Biochemist: The target is an alkyl hydroperoxide reductase subunit C/thiol specific antioxidant domain-containing protein from a Marinimicrobia bacterium.

Target sequence: MSQALAKAHIMIVITIKATWCSVCRQHLLRIKEQLGDFEKCNVSFLVLSPGSNESVQEVKFNTDFPFPFIPDQNFSIAKKLDLILSLEEIMPAIVILNEDLSIKWMREGRNVLNFGDADLKEYLGCENWI

Starting antibody Fv: VH: EVQLVESGGGLVQPGKSLKLSCEASGFDLDNAQMHWVRQAPGRGLESVAYIIGDGDSIKYADAVKGRFTVSRDNAKNLLFLQMNILKSEDTAMYYCARLRASKSYWGQGTMVTVSS VL: DIQMTQSPSSLPASLGDRVTINCQASQDIYDLLNWYQQKPGKAPKLLIYYADSLADGVPSRFSGSGSGRDSSFTISSLESEDIGSYYCQQFYQSFYTFGPGTKLEIK

Co-folded model of the target and the binder:
Amino acid sequence: MSQALAKAHIMIVITIKATWCSVCRQHLLRIKEQLGDFEKCNVSFLVLSPGSNESVQEVKFNTDFPFPFIPDQNFSIAKKLDLILSLEEIMPAIVILNEDLSIKWMREGRNVLNFGDADLKEYLGCENWI
Amino acid sequence: EVQLVESGGGLVQPGKSLKLSCEASGFDLDNAQMHWVRQAPGRGLESVAYIIGDGDSIKYADAVKGRFTVSRDNAKNLLFLQMNILKSEDTAMYYCARLRASKSYWGQGTMVTVSS
Amino acid sequence: DIQMTQSPSSLPASLGDRVTINCQASQDIYDLLNWYQQKPGKAPKLLIYYADSLADGVPSRFSGSGSGRDSSFTISSLESEDIGSYYCQQFYQSFYTFGPGTKLEIK
Repeated sequence: MSQALAKAHIMIVITIKATWCSVCRQHLLRIKEQLGDFEKCNVSFLVLSPGSNESVQEVKFNTDFPFPFIPDQNFSIAKKLDLILSLEEIMPAIVILNEDLSIKWMREGRNVLNFGDADLKEYLGCENWI
Repeated sequence: EVQLVESGGGLVQPGKSLKLSCEASGFDLDNAQMHWVRQAPGRGLESVAYIIGDGDSIKYADAVKGRFTVSRDNAKNLLFLQMNILKSEDTAMYYCARLRASKSYWGQGTMVTVSS
Repeated sequence: DIQMTQSPSSLPASLGDRVTINCQASQDIYDLLNWYQQKPGKAPKLLIYYADSLADGVPSRFSGSGSGRDSSFTISSLESEDIGSYYCQQFYQSFYTFGPGTKLEIK
């Protein structure tokens, strides 16, 4: 319980639609290019994906994204976040969770013109931290 | 508050085209999964089309493939259904919907009647 | 596509009756199933999601159960405001499909 309230560190969950999603891979690469900015905000990332462990780790390998990937094979996490679209896909989102796993902040959806990283930086106040 | 308002319905002859619009408010379309669902008079609900993101996941009912096209203008928060080569079987109330497992939002519908 | 069926197609019932509507999918859809109520001239309203969870503001007399291919929807004690049509809907595939509906009428 005590470490769960460490005030300086924020864990950000990135959900990807599916392991075959090229726009999802572009999103991870865009965040990767900005890690210097996010490091100044004392945040780290976790990637949540449908699919097998093998297919999810292939996404990690191909993007070289330096954070843990969680294969949500039974959709238990996605269901708690209310992000299930179907058995094959979840809603891509950027999520900050409270200690009790309730949603503190969420930005659903993205496309090649708006990945949501600007919304995340605005919420975190990253310009105020730099 | 989420609201969806359909427009563009009307009476049209078989073989002609019609374009339906759905104006969304209370949320941004560019981060939503959206549906077109229709209901023929006295009949049940039938999914017509589905779109998410920037259009990289689009699906259609078999009965409308090749004739209907769903699209959206995210800057204007508008969803469209282009209906070509209309048939009498396409006569229905057409709903714009945002369907999530735990929540659903529906418009009031717009009536399309295909008759000579 | 996943085909959905419902039984019965029409259900006359008396006030206070326990009413059960069944839904069957052409394949296993687990609990990825919703139930909707539709009043005449109105858009559908979500009642049950994930097969057995009540949507916000839905009375406790409504319930759902099931998994796999078979699901059911129950009204424990029918009230006059419950008249309308009821639809199951799967979201196991990204293209959602509905059952053909059950029309609930007062005898």

Structural biologist: Every structure and effect here is computed, from a model's assessment of the interface, rather than measured.

Biochemist: Numbering each chain sequentially, what about heavy-chain Asn31→Thr/Ser102→Pro with light-chain Ser94→Lys?

Structural biologist: Asn31 rests against target Gly109, Ser102 hydrogen-bonds to target Asp82, and Ser94 grazes target Ser86 and Glu89. The combination ranks lower, with no reliable pose. Proline cannot donate a hydrogen bond, which may matter, but the three effects are inseparable.

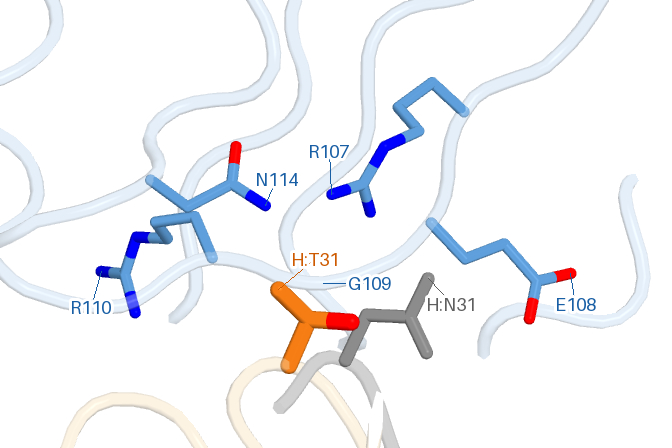
Heavy-chain Asn31→Thr near target Glu108, Gly109 and Arg110, with the old side chain gray, the new one orange and target residues blue. The close-ups each come from a single predicted structure, whose polar contacts are dashed; some don't hold up in repeat predictions, and the text doesn't count them.

Biochemist: And light-chain Tyr96→Asp?

Structural biologist: Tyr96 hydrogen-bonds to the backbone of target Leu85. The mutation is predicted to be deleterious, and the model cannot place the antibody confidently. A short, charged side chain probably replaces the ring poorly beside leucine.

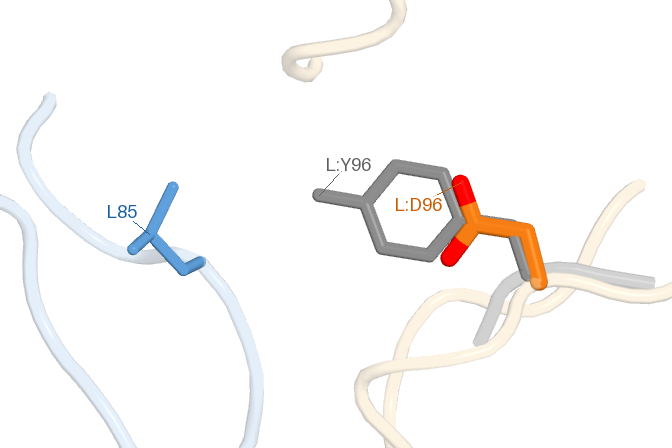
Light-chain Tyr96→Asp by target Leu85, with the variant laid onto the earlier pose.

Biochemist: What does heavy-chain Ala101→Gly do?

Structural biologist: Ala101, in CDR-H3, only brushes target Asp82. The variant is more likely to bind, by the model, and becomes the template. Neighboring Arg100 gives up its salt bridge to Asp82 and packs against target Ile84, Leu85 and Met91. Glycine's flexibility may let the loop settle onto this hydrophobic patch.

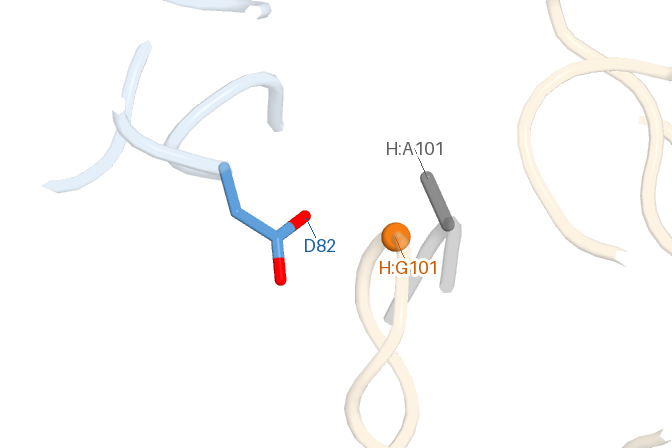
Heavy-chain Ala101→Gly beside target Asp82.

Biochemist: Nearby, heavy-chain Lys103→Arg?

Structural biologist: Lys103 forms a salt bridge with target Glu108. The swap is predicted to be strongly damaging. Arginine makes the same bridge, so the contacts leave the drop unexplained.

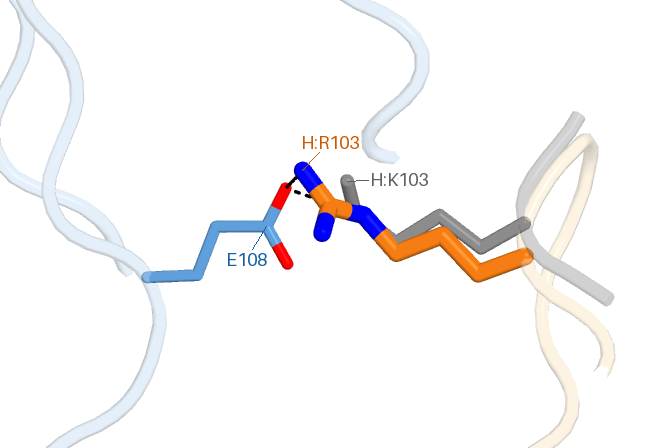
Heavy-chain Lys103→Arg with target Glu108.

Biochemist: How does light-chain Tyr50→Val fare?

Structural biologist: Tyr50 lies against target Lys79 and Ile84 and hydrogen-bonds to Asp82. Valine ranks far lower, and no dependable pose emerges. It presumably lacks both the reach and the hydroxyl this site favors.

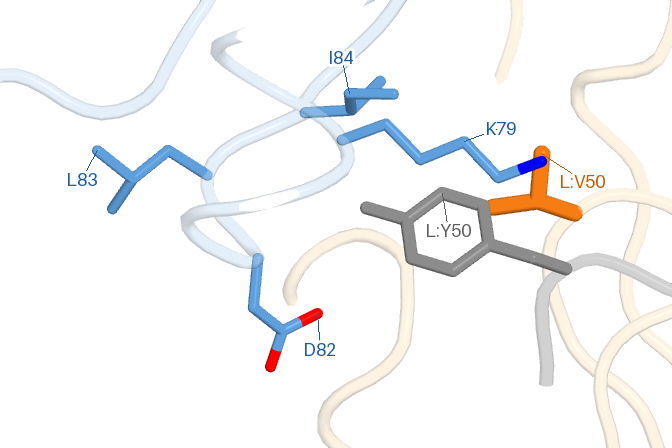
Light-chain Tyr50→Val near target Lys79, Asp82 and Ile84.

Biochemist: What about light-chain Tyr30→Arg?

Structural biologist: Tyr30, in CDR-L1, has no persistent target contact. Arginine is predicted to be beneficial and joins the template. It hydrogen-bonds to the backbone of target Asn74 and packs against Leu87, so its long, polar-tipped side chain seems to put an idle position to work. Heavy-chain Asn31 and Ile52 lose contacts with target Arg110 and Leu85, respectively.

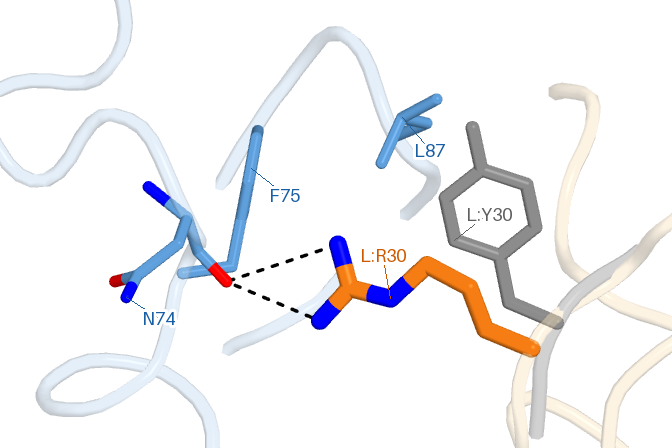
Light-chain Tyr30→Arg with target Asn74, Phe75 and Leu87.

Biochemist: Suppose heavy-chain Ala32→Leu comes with light-chain Arg30→Lys/Tyr50→Leu?

Structural biologist: Ala32 makes no lasting contact, while Arg30 and Tyr50 make those just described. This variant is less likely to bind, by the model. The new heavy-chain leucine meets target Glu108, but Lys30 keeps only Leu87, and Leu50 only Lys79. The lost hydrogen bonds and Ile84 packing may outweigh the gain, though no mutation is isolated.

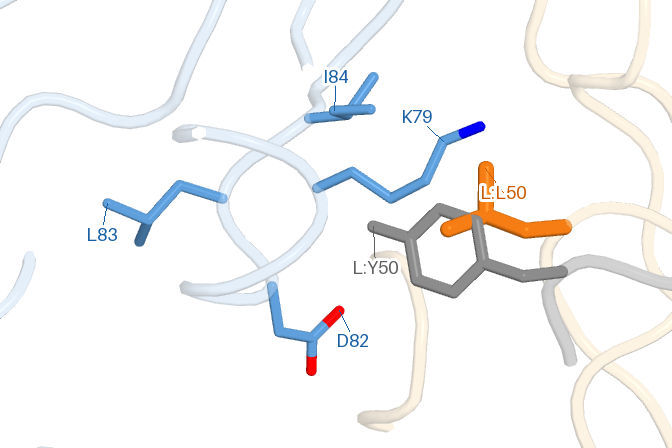
Light-chain Tyr50→Leu near target Lys79, Asp82 and Ile84.

Biochemist: And light-chain Phe91→Asn?

Structural biologist: Phe91, in CDR-L3, packs against target Ile84. Asparagine ranks lower, so the template stands. It merely skims target Ile84, Leu85 and Ser86, suggesting that lost hydrophobic packing is costly in this setting.

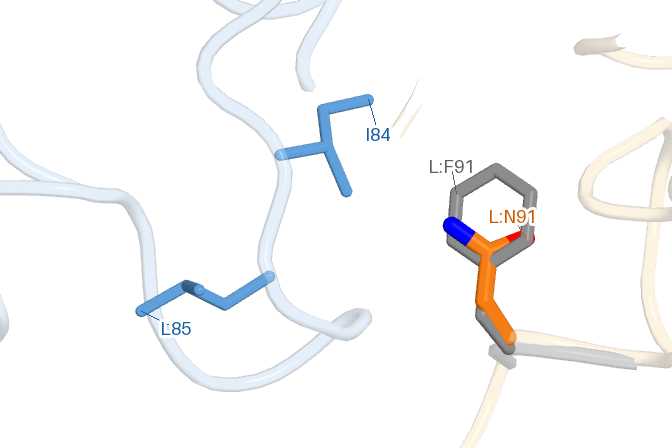
Light-chain Phe91→Asn beside target Ile84 and Leu85.

Biochemist: In CDR-H2, what does heavy-chain Ile52→Glu do?

Structural biologist: Ile52 now only grazes target Leu85 and Glu89. The mutation is predicted to be neutral and is not kept. Glutamate forms a salt bridge with target Lys17 but sits near Glu89, so attraction and repulsion may cancel.

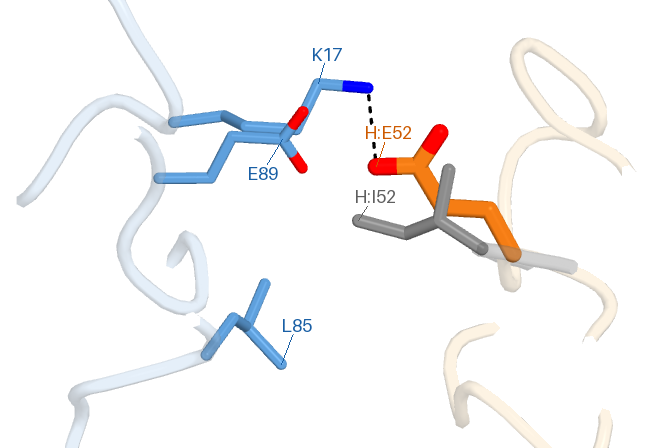
Heavy-chain Ile52→Glu among target Lys17, Leu85 and Glu89.

Biochemist: And heavy-chain Asp56→Gly?

Structural biologist: Asp56 starts out salt-bridged to target Lys17 but hardly reaches it in this template. Glycine is predicted to be tolerated, without displacing the template. It makes no steady contact, and apparently there is little to lose.

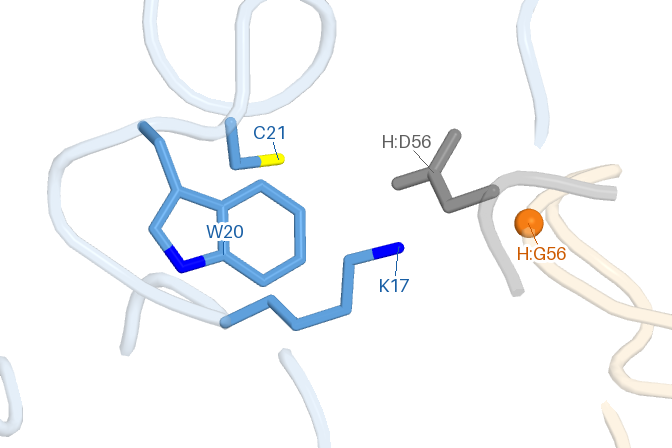
Heavy-chain Asp56→Gly near target Lys17, Trp20 and Cys21.

Biochemist: What about heavy-chain Asp56→Ile, then?

Structural biologist: Replacing the same marginal Lys17 contact, it ranks about level, and aspartate stays. Isoleucine also finds no stable partner, so this position seems to contribute little.

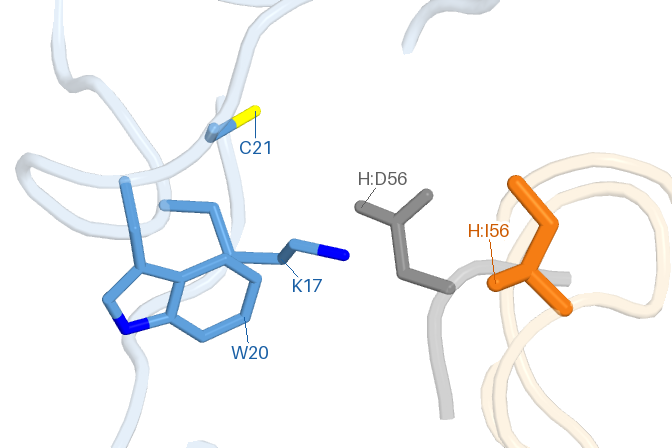
Heavy-chain Asp56→Ile near target Lys17, Trp20 and Cys21.

Biochemist: How about heavy-chain Ile52→Phe?

Structural biologist: This again replaces slight contacts with target Leu85 and Glu89. It is predicted to be advantageous and enters the template. The ring packs against target Lys17, Leu85, Met91 and Pro92, probably filling space that isoleucine leaves open. Heavy-chain Asn31 and Ser57 gain hydrogen bonds to target Arg110 and Lys17, respectively, while Lys103 loses its salt bridge.

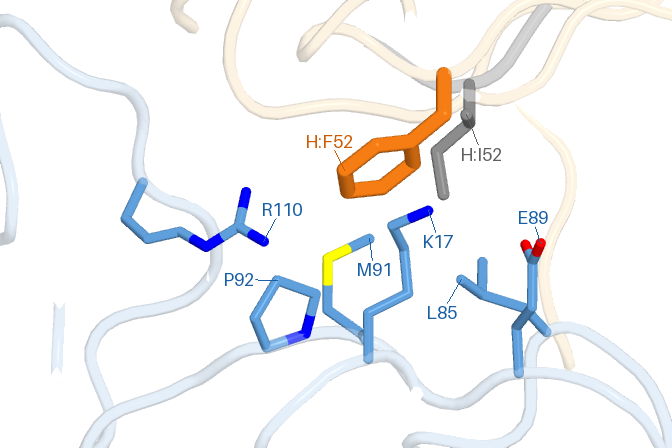
Heavy-chain Ile52→Phe with target Lys17, Leu85, Met91 and Pro92.

Biochemist: What happens with heavy-chain Asp30→Gln/Ser57→Arg and light-chain Tyr96→Glu?

Structural biologist: The old residues hydrogen-bond to target Asn111, Lys17 and the Leu85 backbone, respectively. The variant is much less likely to bind, by the model. Gln30 only brushes the target and Glu96 loses contact. Arg57 pairs with target Glu89 but brings positive charge near Lys17, and heavy-chain Asp54 loses its bridge to target Arg110. Any of these could contribute, though an acid at light-chain 96 again accompanies a decline.

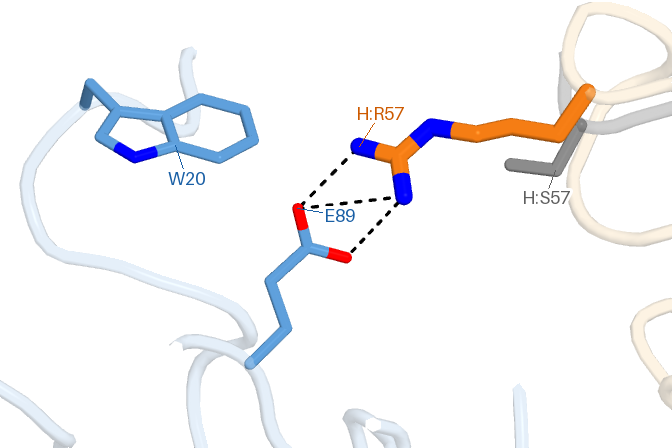
Heavy-chain Ser57→Arg near target Trp20 and Glu89, with the old binder laid onto the new pose.

Biochemist: And light-chain Ser94→Asn?

Structural biologist: Ser94 lightly touches target Ser86. The change is predicted to be neutral, leaving the template as it is. Asparagine hydrogen-bonds to target Ser86 and Glu88, but heavy-chain Asn31 and Ser57 lose hydrogen bonds and Asp56 approaches target Glu89, perhaps offsetting the gain.

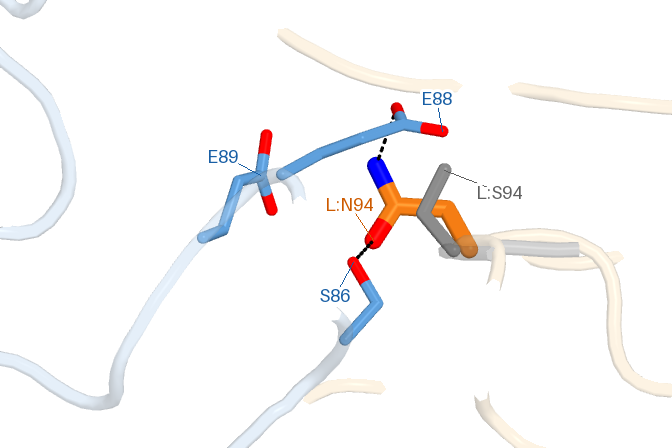
Light-chain Ser94→Asn with target Ser86, Glu88 and Glu89.

Biochemist: What about heavy-chain Arg100→Tyr?

Structural biologist: Arg100 hydrogen-bonds to the backbone of target Asp82, packs against Leu85 and Met91, and forms a salt bridge with Glu108. Tyrosine is predicted to be severely deleterious, leaving the pose uncertain. A rigid, neutral ring probably cannot combine those roles.

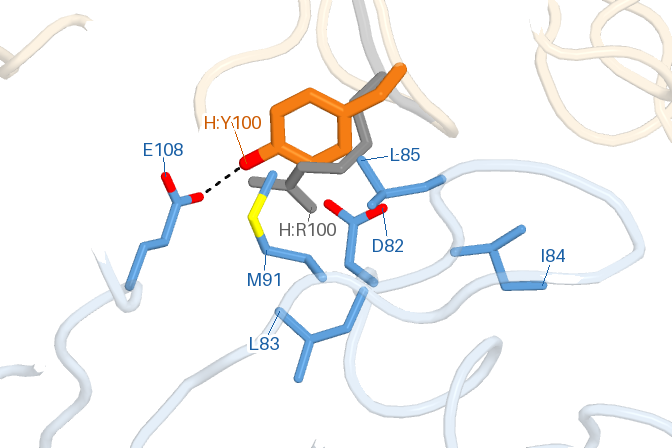
Heavy-chain Arg100→Tyr among target Asp82, Leu85, Met91 and Glu108.

Biochemist: And heavy-chain Gly55→Asp with light-chain Phe91→Asn/Tyr92→Ala?

Structural biologist: Gly55 has no steady contact, Phe91 packs against target Ile84, and Tyr92 meets target Leu87 through packing and a backbone-to-backbone hydrogen bond. The combination ranks higher and becomes the template. Ala92 keeps both interactions, Asn91 only skims the target, and Asp55 finds no partner. Light-chain Arg30 trades its Asn74 bond for packing on target Phe75 and Leu87, and light-chain Tyr96 loses its hydrogen bond. Heavy-chain Lys103 regains target Glu108. Since Phe91→Asn alone ranks lower in an earlier template, context seems to matter. Smaller side chains may let the loops resettle, but no single mutation can be credited.

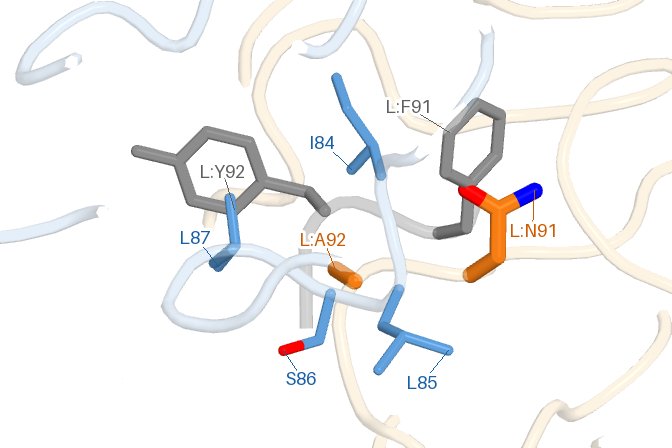
Light-chain Phe91→Asn/Tyr92→Ala along target Ile84, Leu85, Ser86 and Leu87.

Biochemist: Which design is best overall?

Structural biologist: That one, which ranks far higher than the start and has a confidently predicted interface. It carries heavy-chain Ile52→Phe/Gly55→Asp/Ala101→Gly and light-chain Tyr30→Arg/Phe91→Asn/Tyr92→Ala.

Final sequence: VH: EVQLVESGGGLVQPGKSLKLSCEASGFDLDNAQMHWVRQAPGRGLESVAYIFGDDDSIKYADAVKGRFTVSRDNAKNLLFLQMNILKSEDTAMYYCARLRGSKSYWGQGTMVTVSS VL: DIQMTQSPSSLPASLGDRVTINCQASQDIRDLLNWYQQKPGKAPKLLIYYADSLADGVPSRFSGSGSGRDSSFTISSLESEDIGSYYCQQNAQSFYTFGPGTKLEIK

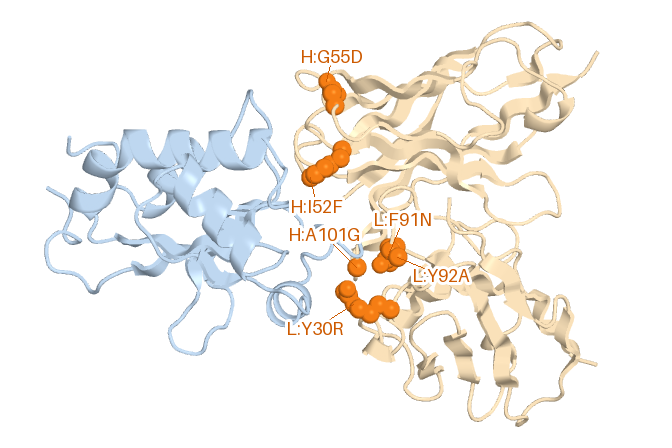
The whole final complex, with the target pale blue, the binder pale orange and side chains that differ from the start as orange spheres.

Biochemist: So what does this target want from a binder?

Structural biologist: The predictions favor covering its Asp82 to Leu87 loop and pairing the surrounding charges. On the heavy chain, that means phenylalanine at 52 against target Leu85 and Met91, and arginine at 100, beside a flexible glycine, spanning the hydrophobic patch and Glu108. Heavy-chain Arg98 and Lys103 also pair with Glu108, Ser102 bonds to Asp82, and Asp54 pairs with target Lys17 and Arg110.

On the light chain, they favor tyrosine at 50 for target Lys79, Asp82 and Ile84, aspartate at 31 for Lys79, and arginine at 30 for Phe75 and Leu87. Leu32 covers the loop, and alanine suffices at 92, where the backbone makes the hydrogen bond.

They disfavor smaller aliphatic residues at light-chain 50, acids at light-chain 96, tyrosine at heavy-chain 100 and arginine at heavy-chain 103. Extra polar contacts near target Glu89 bring no predicted gain when they also put like charges together.